A binder to this site on 5-formyltetrahydrofolate cyclo-ligase from Bacillota has to pack against aromatic and aliphatic side chains scattered among many charged ones, which are costly to strip of water unless given a polar partner. Variants of a 70-residue helical minibinder were compared at this site, each built on and judged against the best design so far. All structures and effects on binding described here were computed, not measured.

Target sequence: MQITDIRIYKTTLRNKYKQMRRDMPPSVKVQHDDSIRRRVQSLYQYKNAKTLLTFVSTDIEVDTRILIADALKNGKRVAVPRCIDGTREMEFYLIKSLDDLAPRTFGVLEPDPERSELLTDFSDSICIVPGLAFDFAGYRLGYGKGYYDRFLSRYPQTKVGIVYSSCMTQRLQHGRYDVAVDLLVTERYLRKVNSPSRFSQRR

Starting binder: MDPAEKLIIEFLEIYAKNPNSKRAKSYLIFFILFVEEYLYMKKNGKSGRIFHEAYREFKVVVKEFKEEVK

## Variant 1: R49E

In binder helix 3, R49 lay against target F55 and Y143, hydrogen-bonded to the V56 backbone and paired with E61. Reversing its charge with R49E left the score about level, and the edit was dropped. Glutamate lost those contacts and sat near the like-charged target E110, which suggests that the arginine mattered less than its contacts implied.

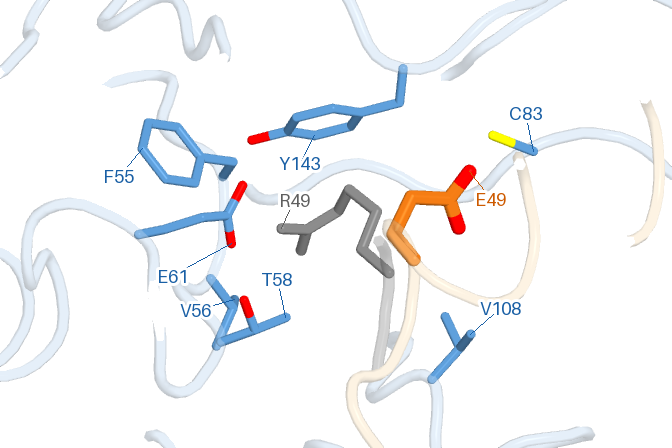
R49E near target F55, V56, E61 and Y143, with the old side chain gray, the new one orange and target residues blue. These views use one predicted model apiece and draw its polar contacts as dashes; the description keeps to bonds found in a majority of the models.

## Variant 2: E64W

E64W replaced a helix 3 glutamate that formed a salt bridge with target R7. The variant scored much like the start and was not kept. Tryptophan rested on target T4 and R7, perhaps trading charge attraction for packing of similar worth.

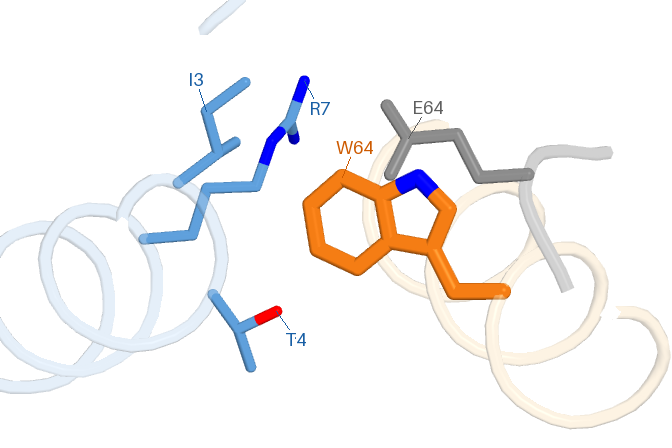
E64W beside target I3, T4 and R7.

## Variant 3: F30R and E57D

F30R removed a helix 2 ring that covered target D5, R7 and I8, while E57D shortened a helix 3 glutamate bonded to target T11 and R14. The pair was inferior by the score. No reliable pose emerged, so repulsion between the new arginine and target R7 is only a possibility.

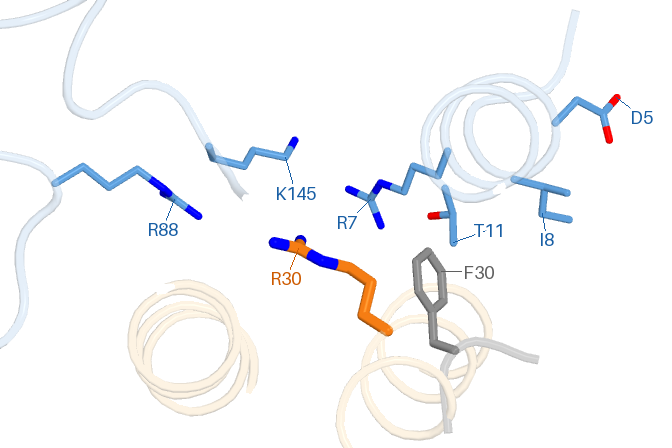
F30R among target D5, R7, I8 and T11.

## Variant 4: A54R and E64Y

In helix 3, A54R enlarged an alanine that grazed target K18, and E64Y removed the acid paired with target R7. By the score this variant was far inferior, and its placement was uncertain. Since position 64 had tolerated tryptophan, suspicion falls on a bulky cation beside target K18.

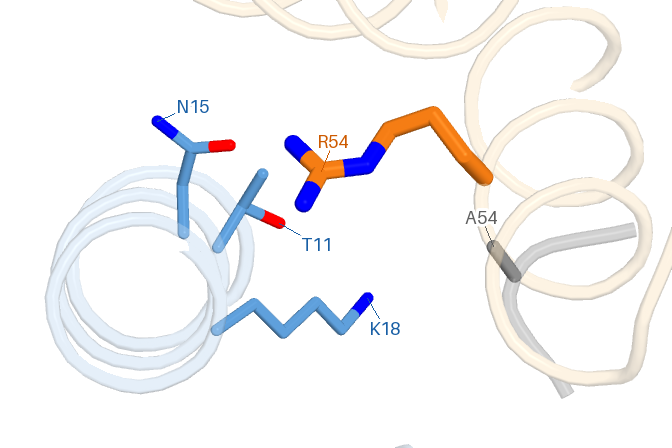
A54R near target T11, N15 and K18.

## Variant 5: F51Y

F51Y added a hydroxyl to a helix 3 ring that leaned on target F106. The score hardly moved, and phenylalanine stayed. Tyrosine met the same residue, so the shared ring probably sufficed.

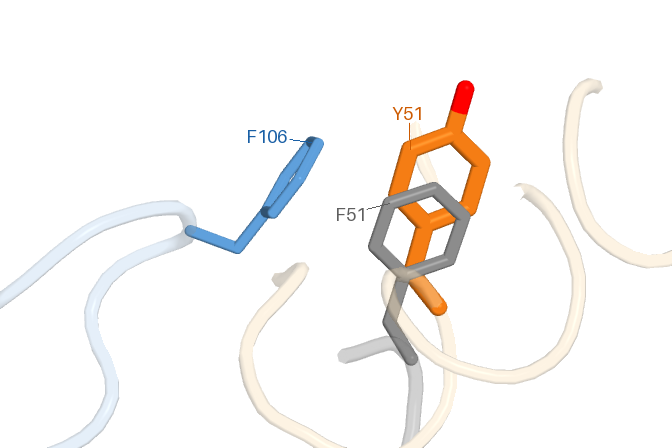
F51Y next to target F106.

## Variant 6: F30W and A54Y

F30W enlarged the ring lying over target D5, R7 and I8, and A54Y replaced the alanine that brushed target K18. The result was inferior to the start by the score, with no dependable pose. Crowding at binder position 54 would fit both substitutions made there, although neither was tested alone.

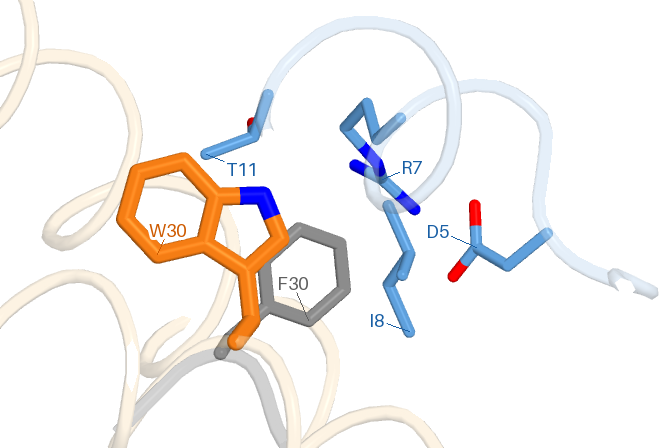
F30W with target D5, R7, I8 and T11.

## Variant 7: H52R

H52R changed a helix 3 histidine that sat against target F106 and V108. It proved superior by the score and became the best design so far. Arginine kept both contacts and added a salt bridge to target E110. Its long aliphatic stem and charged tip probably suited a hydrophobic patch bordered by an acid.

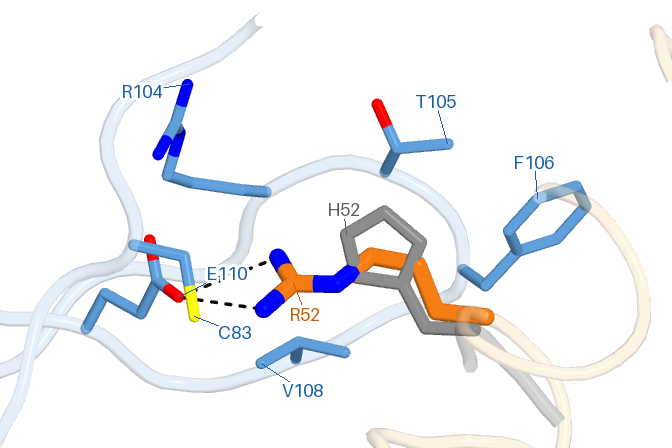
H52R near target F106, V108 and E110.

## Variant 8: L33F and E53D

L33F altered the helix 2 leucine on target T11, and E53D shortened the helix 3 glutamate against target Y143 and Y147. The score was essentially unchanged, so neither edit was retained. Phenylalanine still met target T11 and aspartate kept Y143 while losing Y147, apparently preserving enough of the packing.

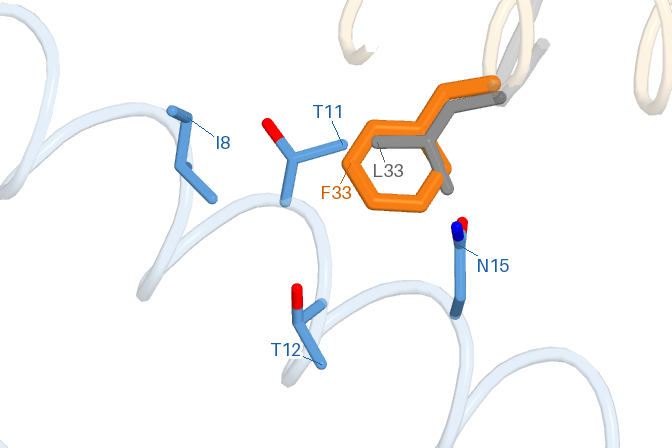
L33F beside target I8, T11, T12 and N15.

## Variant 9: R56L and V60D

In helix 3, R56L removed a salt bridge to target D85 and a hydrogen bond to Y147, while V60D replaced a valine that scarcely reached target R7. Together they were superior by the score and were carried forward. Leucine packed against target K145, aspartate paired with its charge, and binder E53 gained a hydrogen bond to its backbone. Exchanging a nearby cation for an anion plausibly suited this lysine, though neither edit can be credited separately.

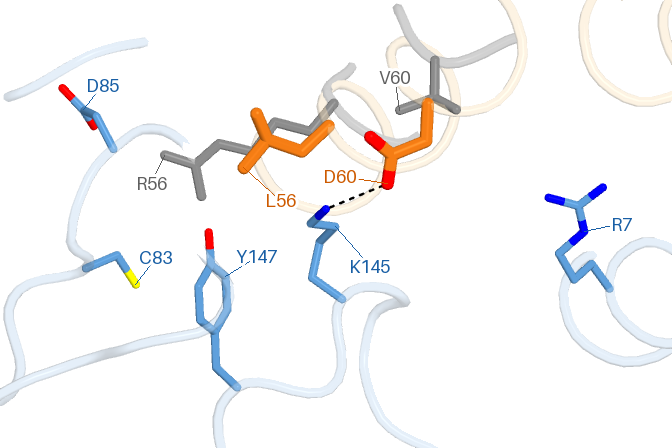
R56L and V60D among target R7, D85, K145 and Y147.

## Variant 10: R49F and L56Q

R49F replaced the arginine contacting target F55, V56, E61 and Y143, and L56Q put a polar residue in place of the leucine on target K145. The score placed this variant as inferior. Phenylalanine touched target C83 and Y143 without polar bonds, and glutamine stayed on K145. Because R49E had been tolerated, the cost may lie in the ring's bulk or the loss of leucine.

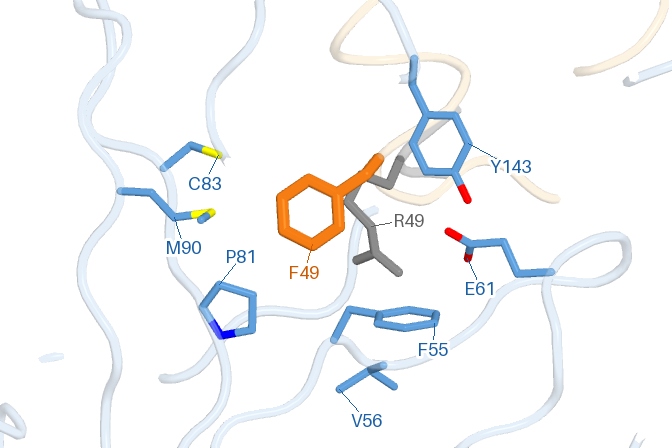
R49F near target F55, E61, C83 and Y143.

## Variant 11: S47I

S47I changed a binder loop serine that hydrogen-bonded to the backbone of target F106. It scored on a par with the best design so far and was set aside. Isoleucine packed against that same residue, possibly offsetting the lost bond.

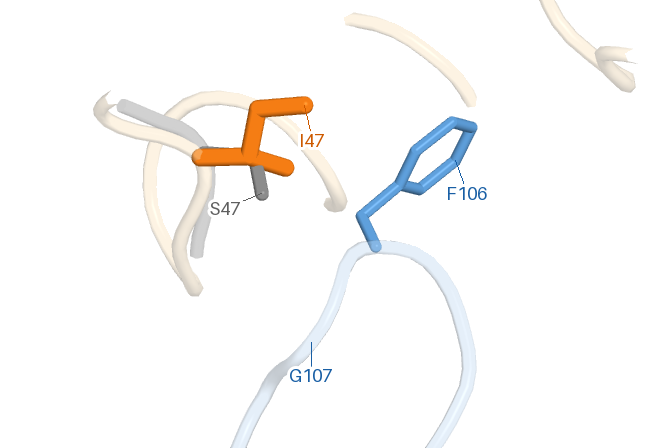
S47I beside target F106 and G107.

## Variant 12: S26L

S26L lengthened a helix 2 serine in marginal contact with target I8. There was little difference in score, and serine remained. Leucine reached target T4 and I8, but binder F30 lost contact with target D5, so packing may merely have been redistributed.

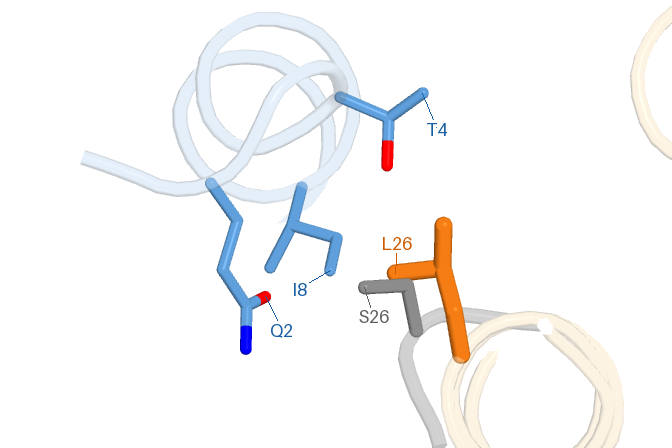
S26L with target Q2, T4 and I8.

## Variant 13: F30L and I50E

F30L replaced the ring over target D5, R7 and I8, and I50E put an acid in helix 3 where isoleucine touched target K18, I60 and Y143. Superior by the score, this became the best design so far. Leucine retained target R7 and I8. Glutamate kept target I60 and Y143 and hydrogen-bonded to T58, while its backbone bonded to K18. The backbone of binder L33 also gained a bond to target N15. Either a better seating of helix 2 or the glutamate's polar contacts could explain the gain.

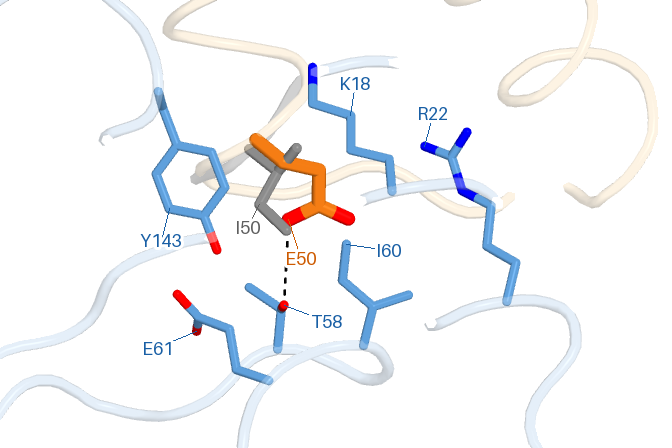
I50E among target K18, T58, I60 and Y143.

## Variant 14: Y55L and E57R

In helix 3, Y55L removed a ring resting on target F106, and E57R reversed a charge beside target G144 and K145. The combination was inferior by the score. Leucine kept target F106, although binder P3 and A4 lost it. Arginine bonded to the target Y143 backbone but approached R14 and K18, so both repulsion and thinner packing may have contributed.

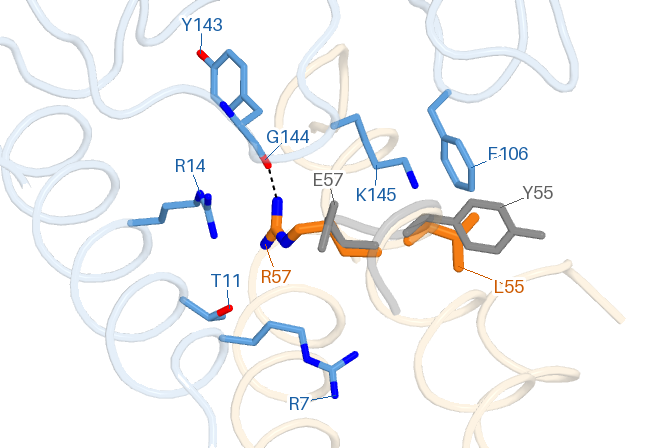
E57R and Y55L near target R14, F106, Y143 and K145.

## Variant 15: L30Q

L30Q exchanged the leucine on target R7 and I8 for a polar residue of similar size. On its own, this edit gave an inferior score. Glutamine touched the same residues, suggesting that the patch favored a nonpolar surface over an amide that gives up water without gaining a partner.

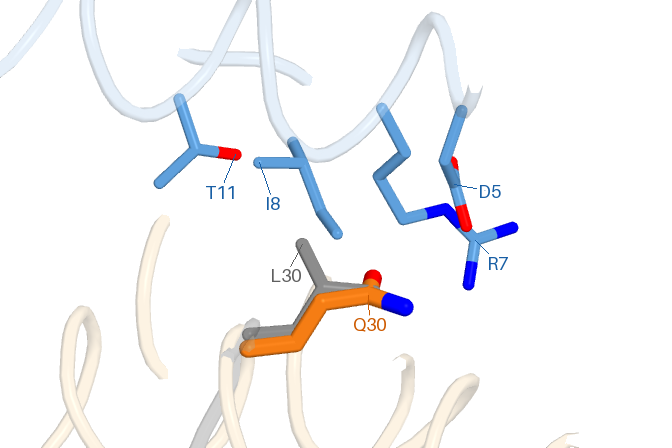
L30Q beside target D5, R7, I8 and T11.

## Variant 16: L33V

L33V shortened the leucine that lay on target T11 and bonded through its backbone to N15. The variant was far inferior by the score. Valine still touched target T11, but the N15 bond disappeared, as did that between the binder E50 backbone and target K18. As phenylalanine had been tolerated earlier, valine may have been too short, or its β-branch may have disturbed the helix.

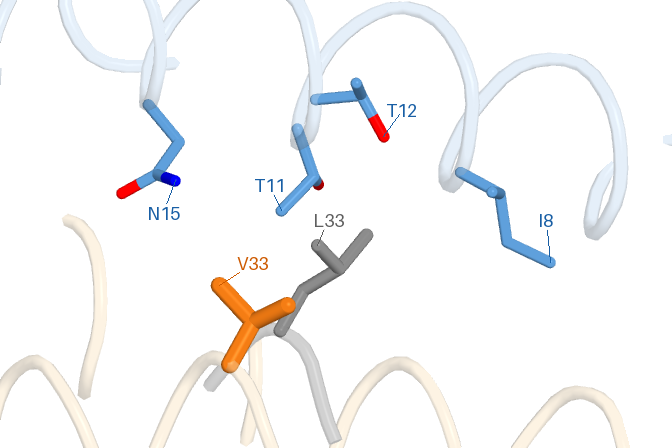
L33V near target I8, T11, T12 and N15.

## Variant 17: L30R and S47A

L30R replaced the leucine against target R7 and I8, and S47A removed the loop hydroxyl at target F106. This pair came out inferior by the score. Arginine kept the packing but brought its charge close to target R7, while alanine touched F106 without the hydrogen bond. Repulsion seems the likelier cause, since S47I had lost that bond harmlessly.

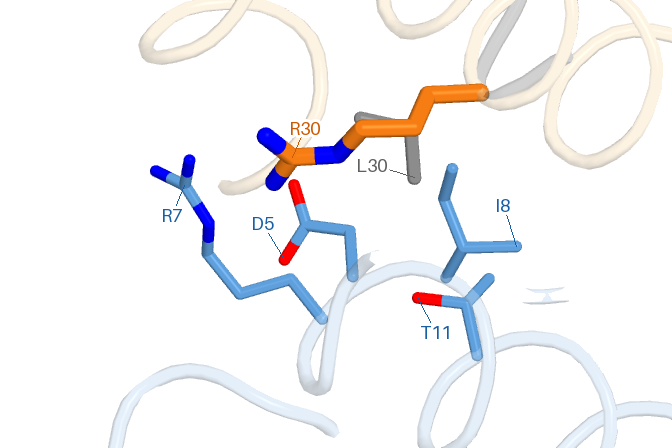
L30R among target D5, R7, I8 and T11.

## Variant 18: P3F and L30Q

P3F changed a helix 1 proline on target F106, and L30Q again replaced the leucine on target R7 and I8. By the score, the variant was inferior. Phenylalanine only skimmed target F106, binder A4 lost contact with it, and glutamine kept leucine's neighbors. L30Q had been unfavorable alone, leaving the effect of P3F unresolved.

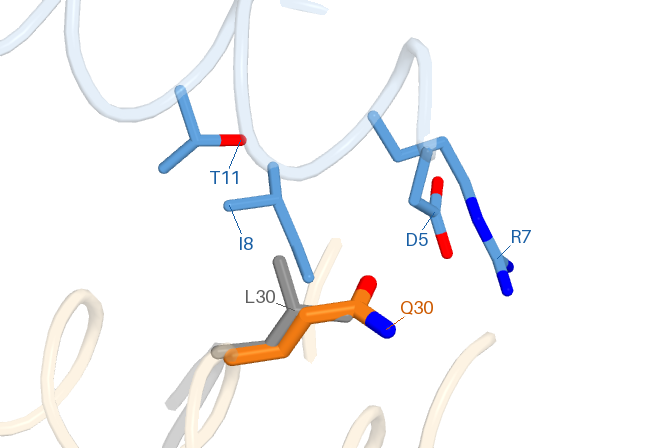
L30Q with target D5, R7, I8 and T11.

## The resulting design

The best design overall was variant 13, carrying F30L, I50E, H52R, R56L and V60D. It was far superior to the start by the score, and its interface was predicted with confidence.

Final binder: MDPAEKLIIEFLEIYAKNPNSKRAKSYLILFILFVEEYLYMKKNGKSGREFREAYLEFKDVVKEFKEEVK

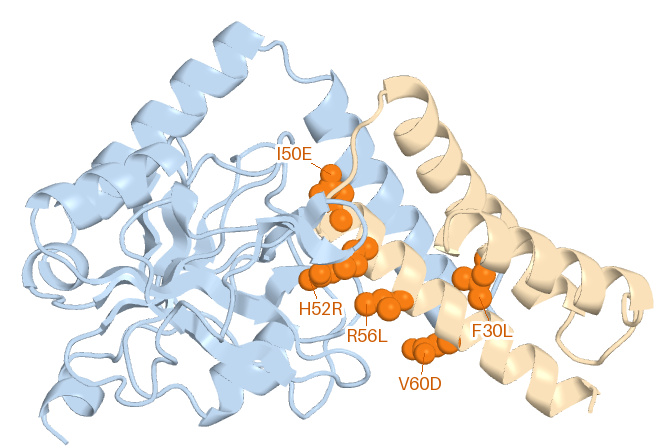
The whole final complex, with the target pale blue, the binder pale orange and side chains that differ from the start as orange spheres.

In the model, binder helix 2 lay along the target helix bearing R7, I8, T11 and N15, with binder E37 pairing with target K18 and R22. Along this face the predictions favored leucine at binder position 30 and leucine, or possibly phenylalanine, at 33. Target F106 was surrounded by binder P3, A4, S47, G48, F51, Y55 and position 52, where arginine, able to reach target E110, was the only improvement shown in isolation. Elsewhere in helix 3, paired edits favored glutamate at 50, facing target T58, and leucine at 56 with aspartate at 60, around target K145. Binder positions 26, 47, 51 and 64 each accepted a substitution without benefit, as did 49 with glutamate.

The predictions argued against glutamine or arginine at binder position 30, and strongly against valine at 33. Less certainly, because other edits accompanied them, they disfavored bulky side chains at 54 and a positive charge at 57, both close to the basic residues of the target helix.